# Substitutions in a minibinder against a Spo0A domain protein

The target is the sporulation initiation factor Spo0A C-terminal domain-containing protein from Eubacteriales.

Target sequence: MEKSERIIRTIIGAEKANTHALALSVEVMADLLFRQKIPMDDIYVGSDVYPVVAKRSGKSLTAATRQIERTANLCLDALHSPLAKQYIGRTISARPTPRMLIIYLAFYVHFDKPFFEVIQEHPSLLF

Starting binder sequence: MRRRRRRSAAELLARFLRKAIILFEVYLSLNEDSGDSGDKAKPFLEEVFPYFSDYFKRFLKAVSQ

Predicted starting complex, target first:
Amino acid sequence: MEKSERIIRTIIGAEKANTHALALSVEVMADLLFRQKIPMDDIYVGSDVYPVVAKRSGKSLTAATRQIERTANLCLDALHSPLAKQYIGRTISARPTPRMLIIYLAFYVHFDKPFFEVIQEHPSLLF
Amino acid sequence: MRRRRRRSAAELLARFLRKAIILFEVYLSLNEDSGDSGDKAKPFLEEVFPYFSDYFKRFLKAVSQ
């Protein structure tokens, strides 16, 4: 949890950012992907991630969803070429969805390596 | 949990293309880096091919059904 919040704050570049809801989303996603071994294509953030975050943070699903996606978009706005290479592993040409950002950050938190480097080394993780 | 047992051909195609795009991005990254990037791209493609081929065969079977 502390690691996820630190990474998000580093990307956004602002200590004022409310990072908690997105950080919980990243932790829930990492648990689904790497502890529960659920394939990436079978994870739906609206049913598998956001409700869990809402419950754990004491918020309605609507409020949690809005906060998560707002913070995710702040990350996406800030992911310039150097940060995108550092945390995702490539420059961003097409803007990722909040779901894909949560997946990228879950990979980084779990492996201490950006998503595209992990897939390069272990392409079976896509399958 | 909402786990689907059966997937449409359209969904399987979308998943196939998404994987292809990700793998293509990795390939471009290997060629974009300086020096010996070409030396890493060929082994990567060779490692990936069996997984990608298996996934494509499943798609073809689902479509032919």
């Amino acid at each position: 949890m502390e690691k996820s919040e630190r990474i998000i704050r580093t990307i956004i570049g602002a200590e004022k950012a409310n990072t908690h809801a997105l950080a919980l989303s990243v932790e829930v996603m990492a648990d689904l992907l790497f502890r529960q071994k659920i394939p990436m294509d079978d994870i739906y953030v609206g049913s598998d991630v956001y409700p869990v975050v809402a419950k754990r943070s004491g918020k309605s699903l609507t409020a949690a969803t809005r906060q998560i996606e707002r913070t995710a978009n702040l990350c996406l706005d800030a992911l310039h070429s150097p940060l995108a290479k550092q945390y995702i592993g490539r420059t961003i040409s097409a803007r990722p969805t909040p779901r894909m950002l949560i997946i990228y950050l879950a990979f980084y938190v779990h492996f201490d390596k950006p998503f595209f480097e992990v897939i390069q080394e272990h392409p079976s993780l896509l399958f | 949990m909402r786990r689907r047992r059966r997937r449409s051909a359209a969904e399987l195609l979308a998943r196939f293309l998404r994987k292809a795009i990700i793998l293509f991005e990795v390939y471009l990254s290997l060629n974009e880096d300086s020096g010996d990037s070409g030396d890493k791209a060929k082994p990567f493609l060779e490692e990936v091919f069996p997984y990608f081929s298996d996934y494509f065969k499943r798609f073809l079977k689902a479509v032919s059904q």

Every structure here is predicted, and each effect on binding is a computed judgement of the modelled interface, not a measurement.

## 1. What does M1V do at the binder's N-terminus?

M1V is predicted to leave binding about the same. The binder's M1, at the tip of its opening loop, only grazes target L32 and D48, and valine makes no lasting contact. Binder R3 also loses its bonds to target D42 and D48, which suggests that they contribute little. The starting design remains the baseline, the best so far.

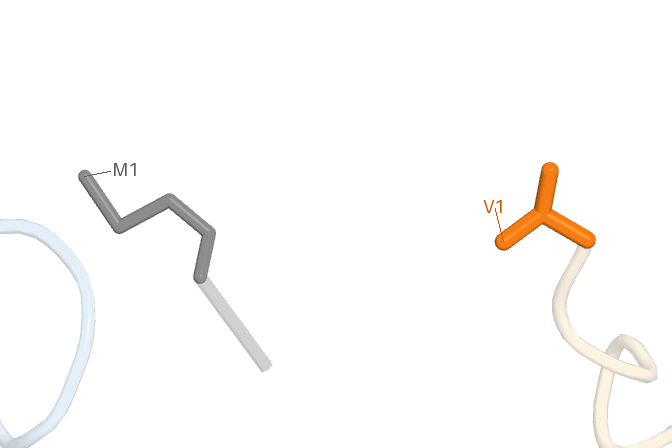
M1V, with the old binder laid onto the new pose: the old side chain is gray and the new one orange, while target residues, blue in close-ups, are too distant to be drawn. Throughout, dashed lines are the polar contacts of just the one model drawn; the text follows the consensus of the predictions, so the two can differ.

## 2. How does R4M, in the same loop, affect binding?

Predicted binding hardly changes with R4M. Neither side chain holds a steady contact with the target. A hydrogen bond appears between binder E11 and target Y44 without evident benefit, and the baseline stays.

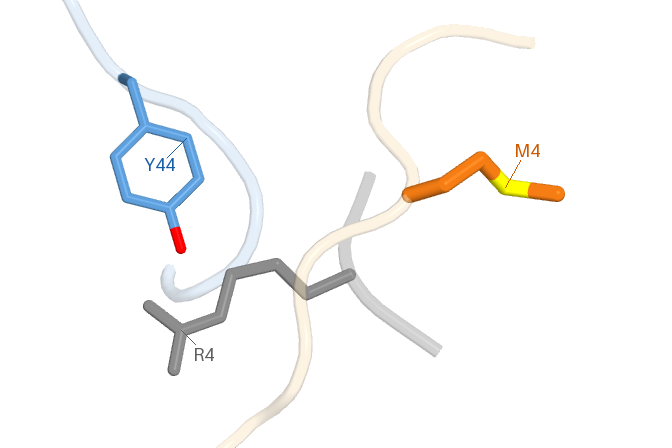
R4M, with target Y44.

## 3. What happens with K19R in helix 1?

K19R is predicted to weaken binding. Binder K19 forms a salt bridge with target D41, hydrogen-bonds to the backbone of target L126 and rests against target F127. Arginine keeps the charge, but its broader tip may fit poorly among these partners. That is only an inference, since the mutant cannot be placed reliably on the target. K19 is kept.

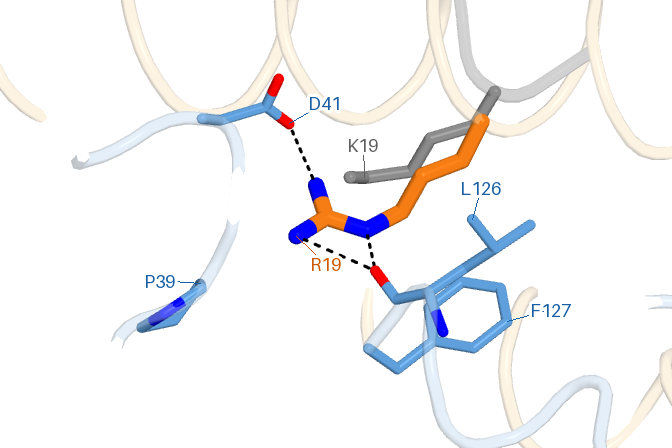
K19R, with target P39, D41, L126 and F127.

## 4. What follows from reversing a loop charge with R7E?

R7E has little predicted effect on binding. Binder R7 forms a salt bridge with target D42, whereas glutamate puts a like charge beside it. Meanwhile binder R2 engages target I38 and D48 as binder R3 loses its bonds, so the loop may compensate by rearranging. The substitution is not kept.

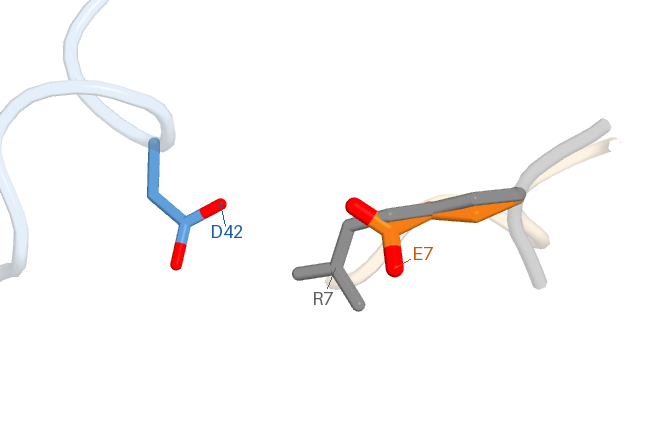
R7E, with target D42.

## 5. How does S29D in helix 1 fare?

S29D is predicted to strengthen binding. The binder's serine only brushes target G89, while aspartate forms a salt bridge with R90 in the same target loop. This charge pair apparently outweighs the losses elsewhere: binder R3's hydrogen bond to target D42, binder R18's salt bridge with target D41 and binder E25's contact with target F116. The mutant becomes the baseline.

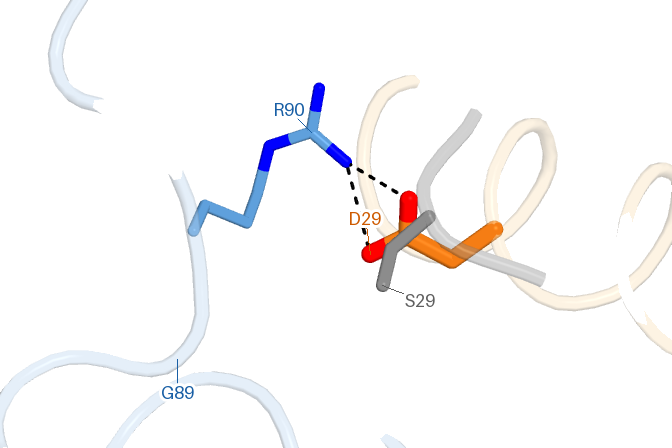
S29D, with target G89 and R90.

## 6. What does E25L do one helical turn away?

This substitution is predicted to improve binding. Leucine gives up binder E25's salt bridge with target R90, but keeps the backbone hydrogen bond and the packing there, and adds contact with target F116. With binder D29 available to pair with that arginine, a nonpolar side chain against the aromatic ring is probably more useful than a second acid.

Elsewhere, binder R7 gains a hydrogen bond to the backbone of target D41, and binder R15 loses one to target Y44. The baseline is now E25L/S29D.

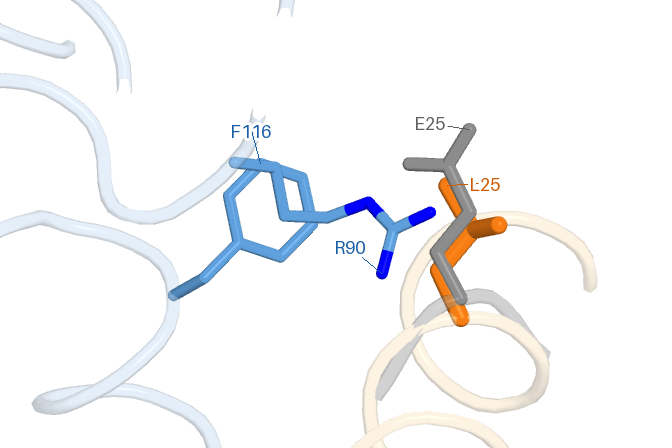
E25L, with target R90 and F116.

## 7. What is the effect of F44M in helix 2?

F44M is predicted to weaken binding greatly. Binder F44 lies against target Q120 and P123, and methionine retains only the proline contact. A flat, rigid ring probably covers this stretch of target helix better than a flexible chain. Binder R2 and R7 also each lose a polar contact, although R15 regains its bond to target Y44. The baseline keeps F44.

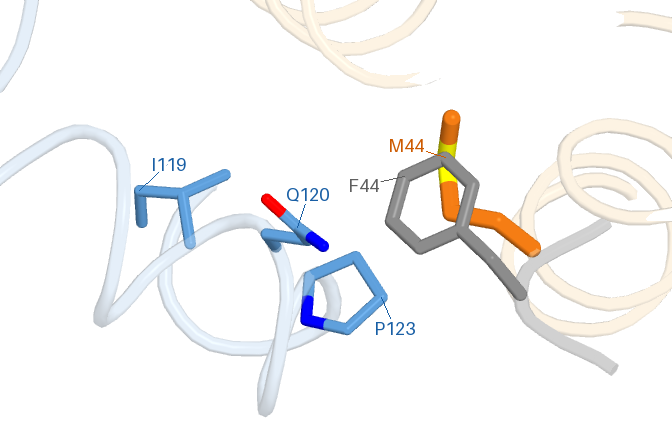
F44M, with target I119, Q120 and P123.

## 8. How does binding respond to L30F in helix 1?

L30F is predicted to impair binding severely. Both side chains sit against target Q120, and the only loss is binder R7's hydrogen bond to the backbone of target D41, so the contacts do not explain so large an effect. The ring may simply be too bulky here. L30 stays.

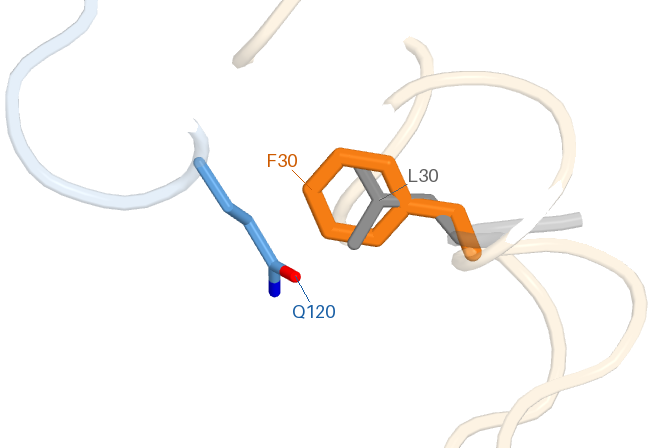
L30F, with target Q120.

## 9. What comes of F52D in helix 2?

A large weakening of binding is predicted for F52D. Binder F52 is one of several residues gathered around target F127, and with aspartate there the complex has no dependable predicted arrangement. A likely reason is that a charged group gives up water on entering this nonpolar cluster and gains little in return. The mutant is dropped.

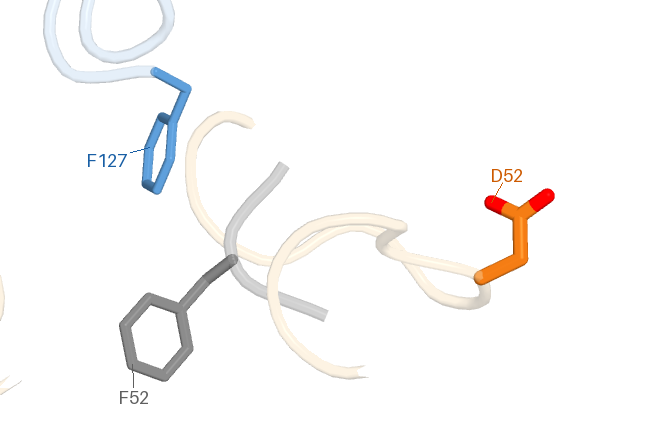
F52D laid onto the earlier design's pose, with target F127.

## 10. What does R7Y do in the opening loop?

R7Y is predicted to strengthen binding. In the baseline, binder R7 forms a salt bridge with target D42, hydrogen-bonds to the backbone of target D41, and both bonds to and leans on target Y44. Tyrosine trades these for a hydrogen bond and packing with D42 alone.

Helix 1 gains contacts too: binder R15 hydrogen-bonds to target Y44, binder I22 meets target M40, and binder V26 meets target I119. The benefit may therefore come partly from a better seated helix. The baseline becomes R7Y/E25L/S29D.

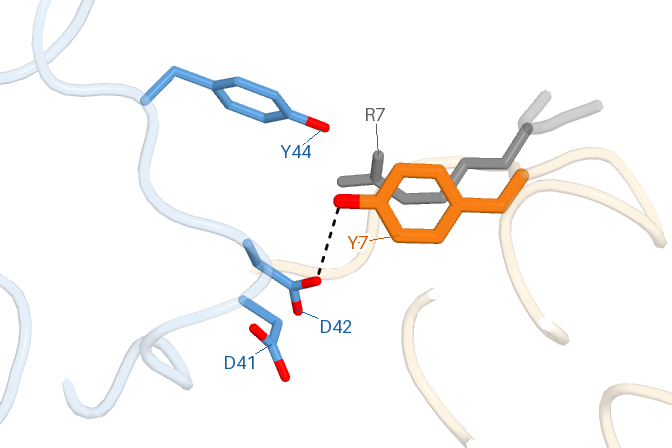
R7Y, with the old binder laid onto the new pose, beside target D41, D42 and Y44.

## 11. How does F52L fare in helix 2?

Binding is predicted to improve with F52L. Leucine rests against target F127 as phenylalanine does, and binder V26 loses touch with target I119, so the contacts offer no clear explanation. Taken with F52D, the result suggests that the position needs a hydrophobic side chain, and that a smaller, branched one may nestle better beside the target's ring. F52L joins the baseline.

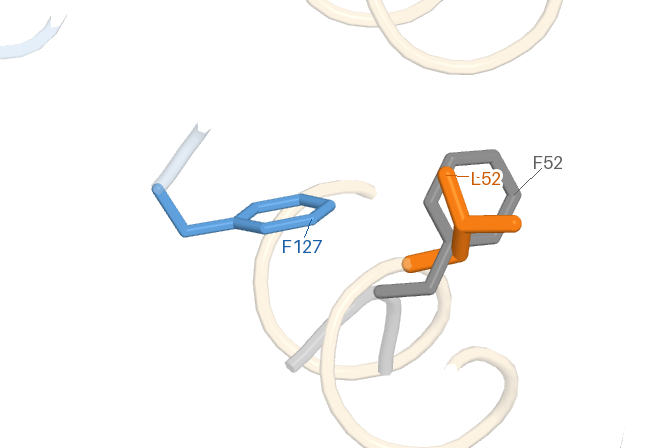
F52L, with target F127.

## 12. What happens next door with Y51L?

Y51L leaves predicted binding essentially unchanged. Binder Y51 lies against target S124 and F127. Leucine keeps both contacts and adds target P123, while binder V26 regains target I119. Nonpolar bulk seems sufficient here, with no need for the ring or hydroxyl, but the added contacts bring no clear gain. The baseline retains Y51.

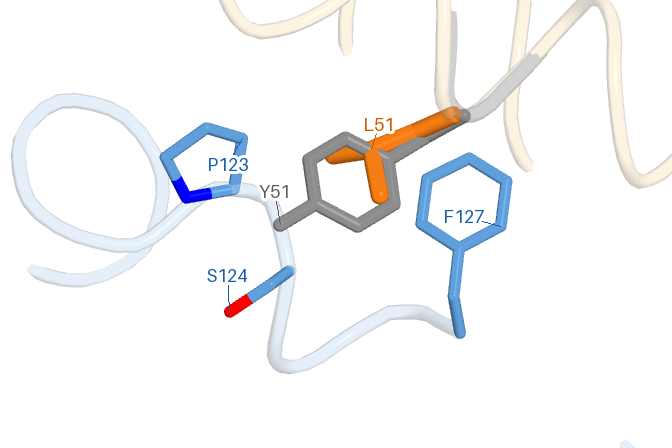
Y51L, with target P123, S124 and F127.

## 13. What does adding a hydroxyl with F44Y do?

F44Y is predicted neither to strengthen nor to weaken binding appreciably. The binder's new tyrosine preserves the packing against target Q120 and P123 and adds a hydrogen bond to the backbone of target I119. Set beside F44M, this points to the ring as the useful feature, while the new bond may only replace one to water. The baseline is unchanged.

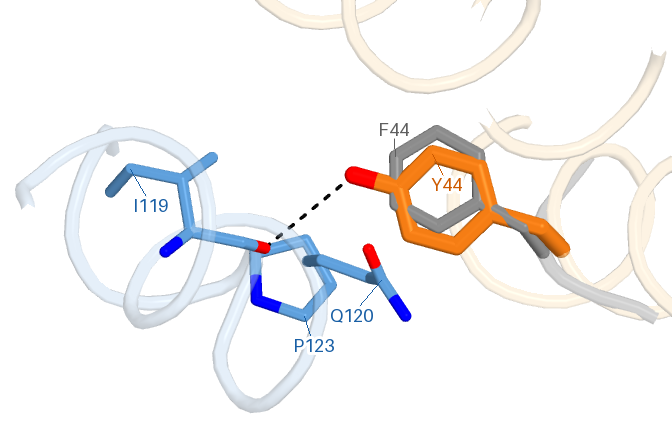
F44Y, with target I119, Q120 and P123.

## 14. How does D29Y in helix 1 affect binding?

D29Y is predicted to impair binding sharply. Tyrosine touches target G89, F116, E117 and Q120, but gives up binder D29's salt bridge and packing with target R90. Binder L25 also loses its backbone hydrogen bond to that arginine, and binder R15 loses its hold on target D41, although binder R18 and V26 gain contacts. Wider packing apparently cannot replace the pairing with target R90, so D29 stays.

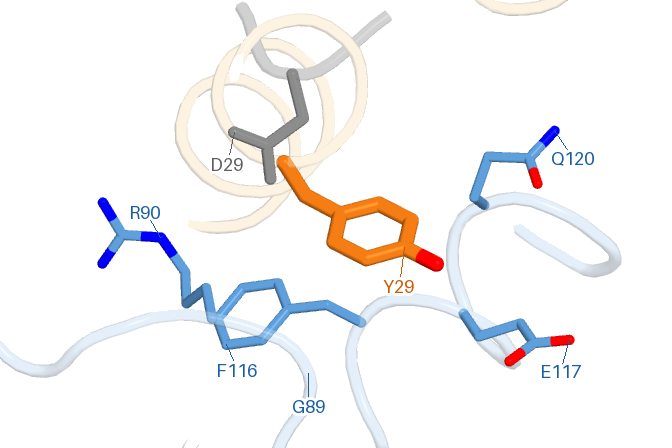
D29Y, with target G89, R90, F116, E117 and Q120.

## 15. What is the effect of R15M in helix 1?

R15M is predicted to weaken binding. Binder R15 forms a salt bridge with target D42 and hydrogen bonds to target Y44 and the backbone of target D41, against which it also packs. Methionine keeps only the packing. Binder Y7 and Y55 pick up hydrogen bonds in this patch, but these seem not to make up for the lost charge. Binder I22 also parts from target M40. R15 is kept.

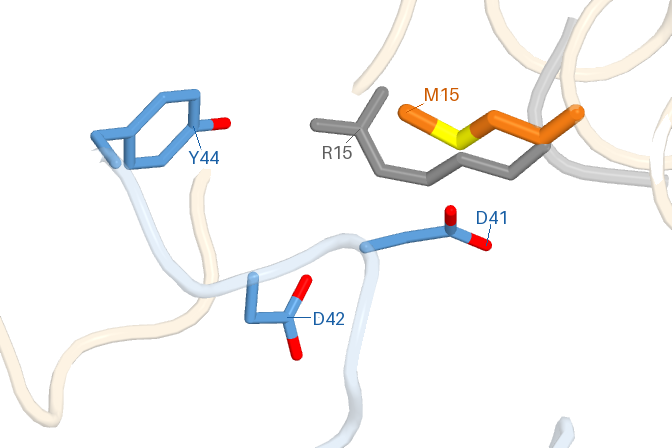
R15M, with target D41, D42 and Y44.

## 16. What follows from L30I in helix 1?

Predicted binding holds steady with L30I. Isoleucine rests against target Q120 just as leucine does, and binder V26 gains contact with target I119. In contrast to L30F, this substitution preserves size and aliphatic character, which may be why it is tolerated. The baseline keeps leucine.

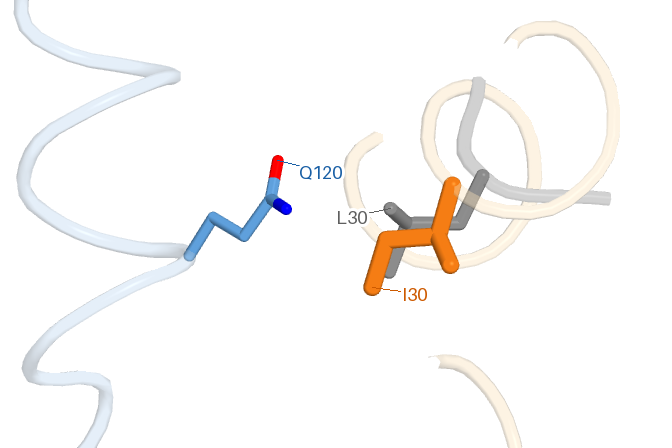
L30I, with target Q120.

## 17. What does R2E do in the opening loop?

R2E makes little difference to predicted binding. Binder R2 only skims target I38, D42 and D48, and glutamate makes no stable contact. Binder R3 takes up contacts with those same residues, again suggesting an adaptable loop. The substitution is not carried forward.

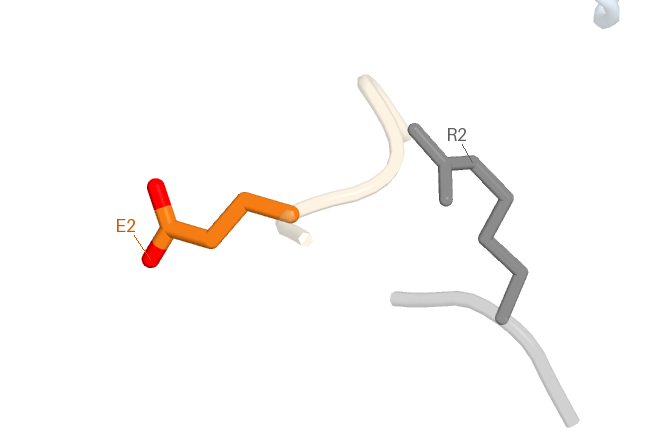
R2E, with the old binder laid onto the new pose and no target residue near enough to be drawn.

## 18. How does binding respond to L30D in helix 1?

L30D is predicted to weaken binding greatly. Binder L30 lies against target Q120, whereas the mutant cannot be positioned with confidence. Aspartate is short and charged, so it probably cannot supply the nonpolar surface that leucine and isoleucine offer. The baseline stays.

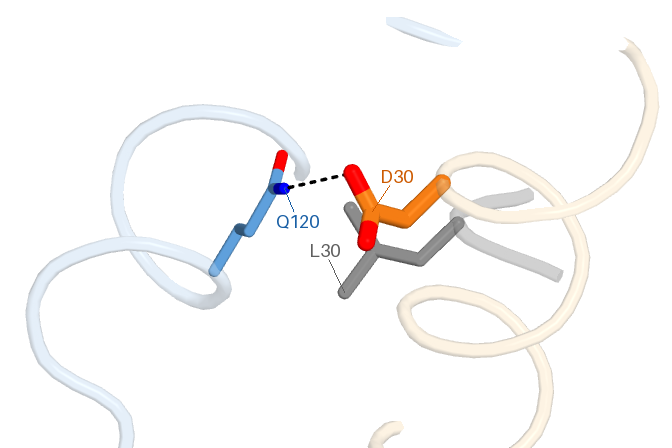
L30D, with target Q120.

## The resulting design

The best design is R7Y/E25L/S29D/F52L. It is predicted to bind far better than the starting design, and its interface is modelled with confidence.

Final binder sequence: MRRRRRYSAAELLARFLRKAIILFLVYLDLNEDSGDSGDKAKPFLEEVFPYLSDYFKRFLKAVSQ

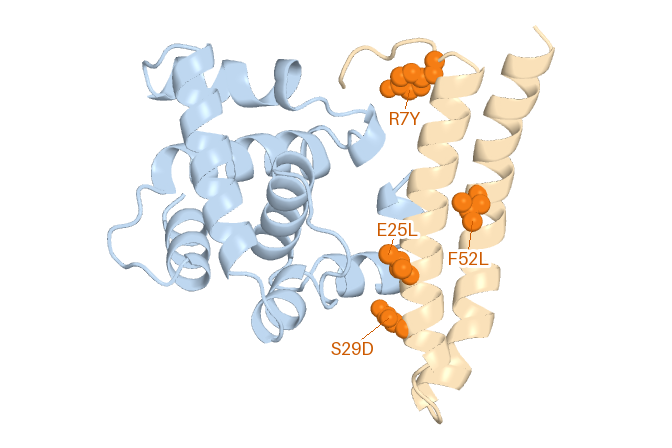
The whole final complex, with the target pale blue, the binder pale orange and the side chains that differ from the start as orange spheres.

## What this target wants from a binder

At the target's acidic D41 and D42, the predictions favor positive side chains on helix 1: binder R15 over methionine, and K19 over even the similarly charged arginine. Binder position 7 does best with tyrosine, while the substitutions at loop positions 1, 2 and 4 matter little.

Around target R90, they favor aspartate at binder position 29 for the salt bridge and leucine at 25 to reach target F116. Tyrosine at 29 is best avoided despite its added contacts.

Along target Q120, P123 and F127, they favor hydrophobic side chains of suitable shape: leucine or isoleucine at binder position 30, an aromatic ring at 44, tyrosine or leucine at 51, and leucine at 52. Binder I22, L23, V26, V48 and Y55 also pack against the target in the model, though none is varied here. The predictions strongly disfavor aspartate at binder position 30 or 52, phenylalanine at 30 and methionine at 44.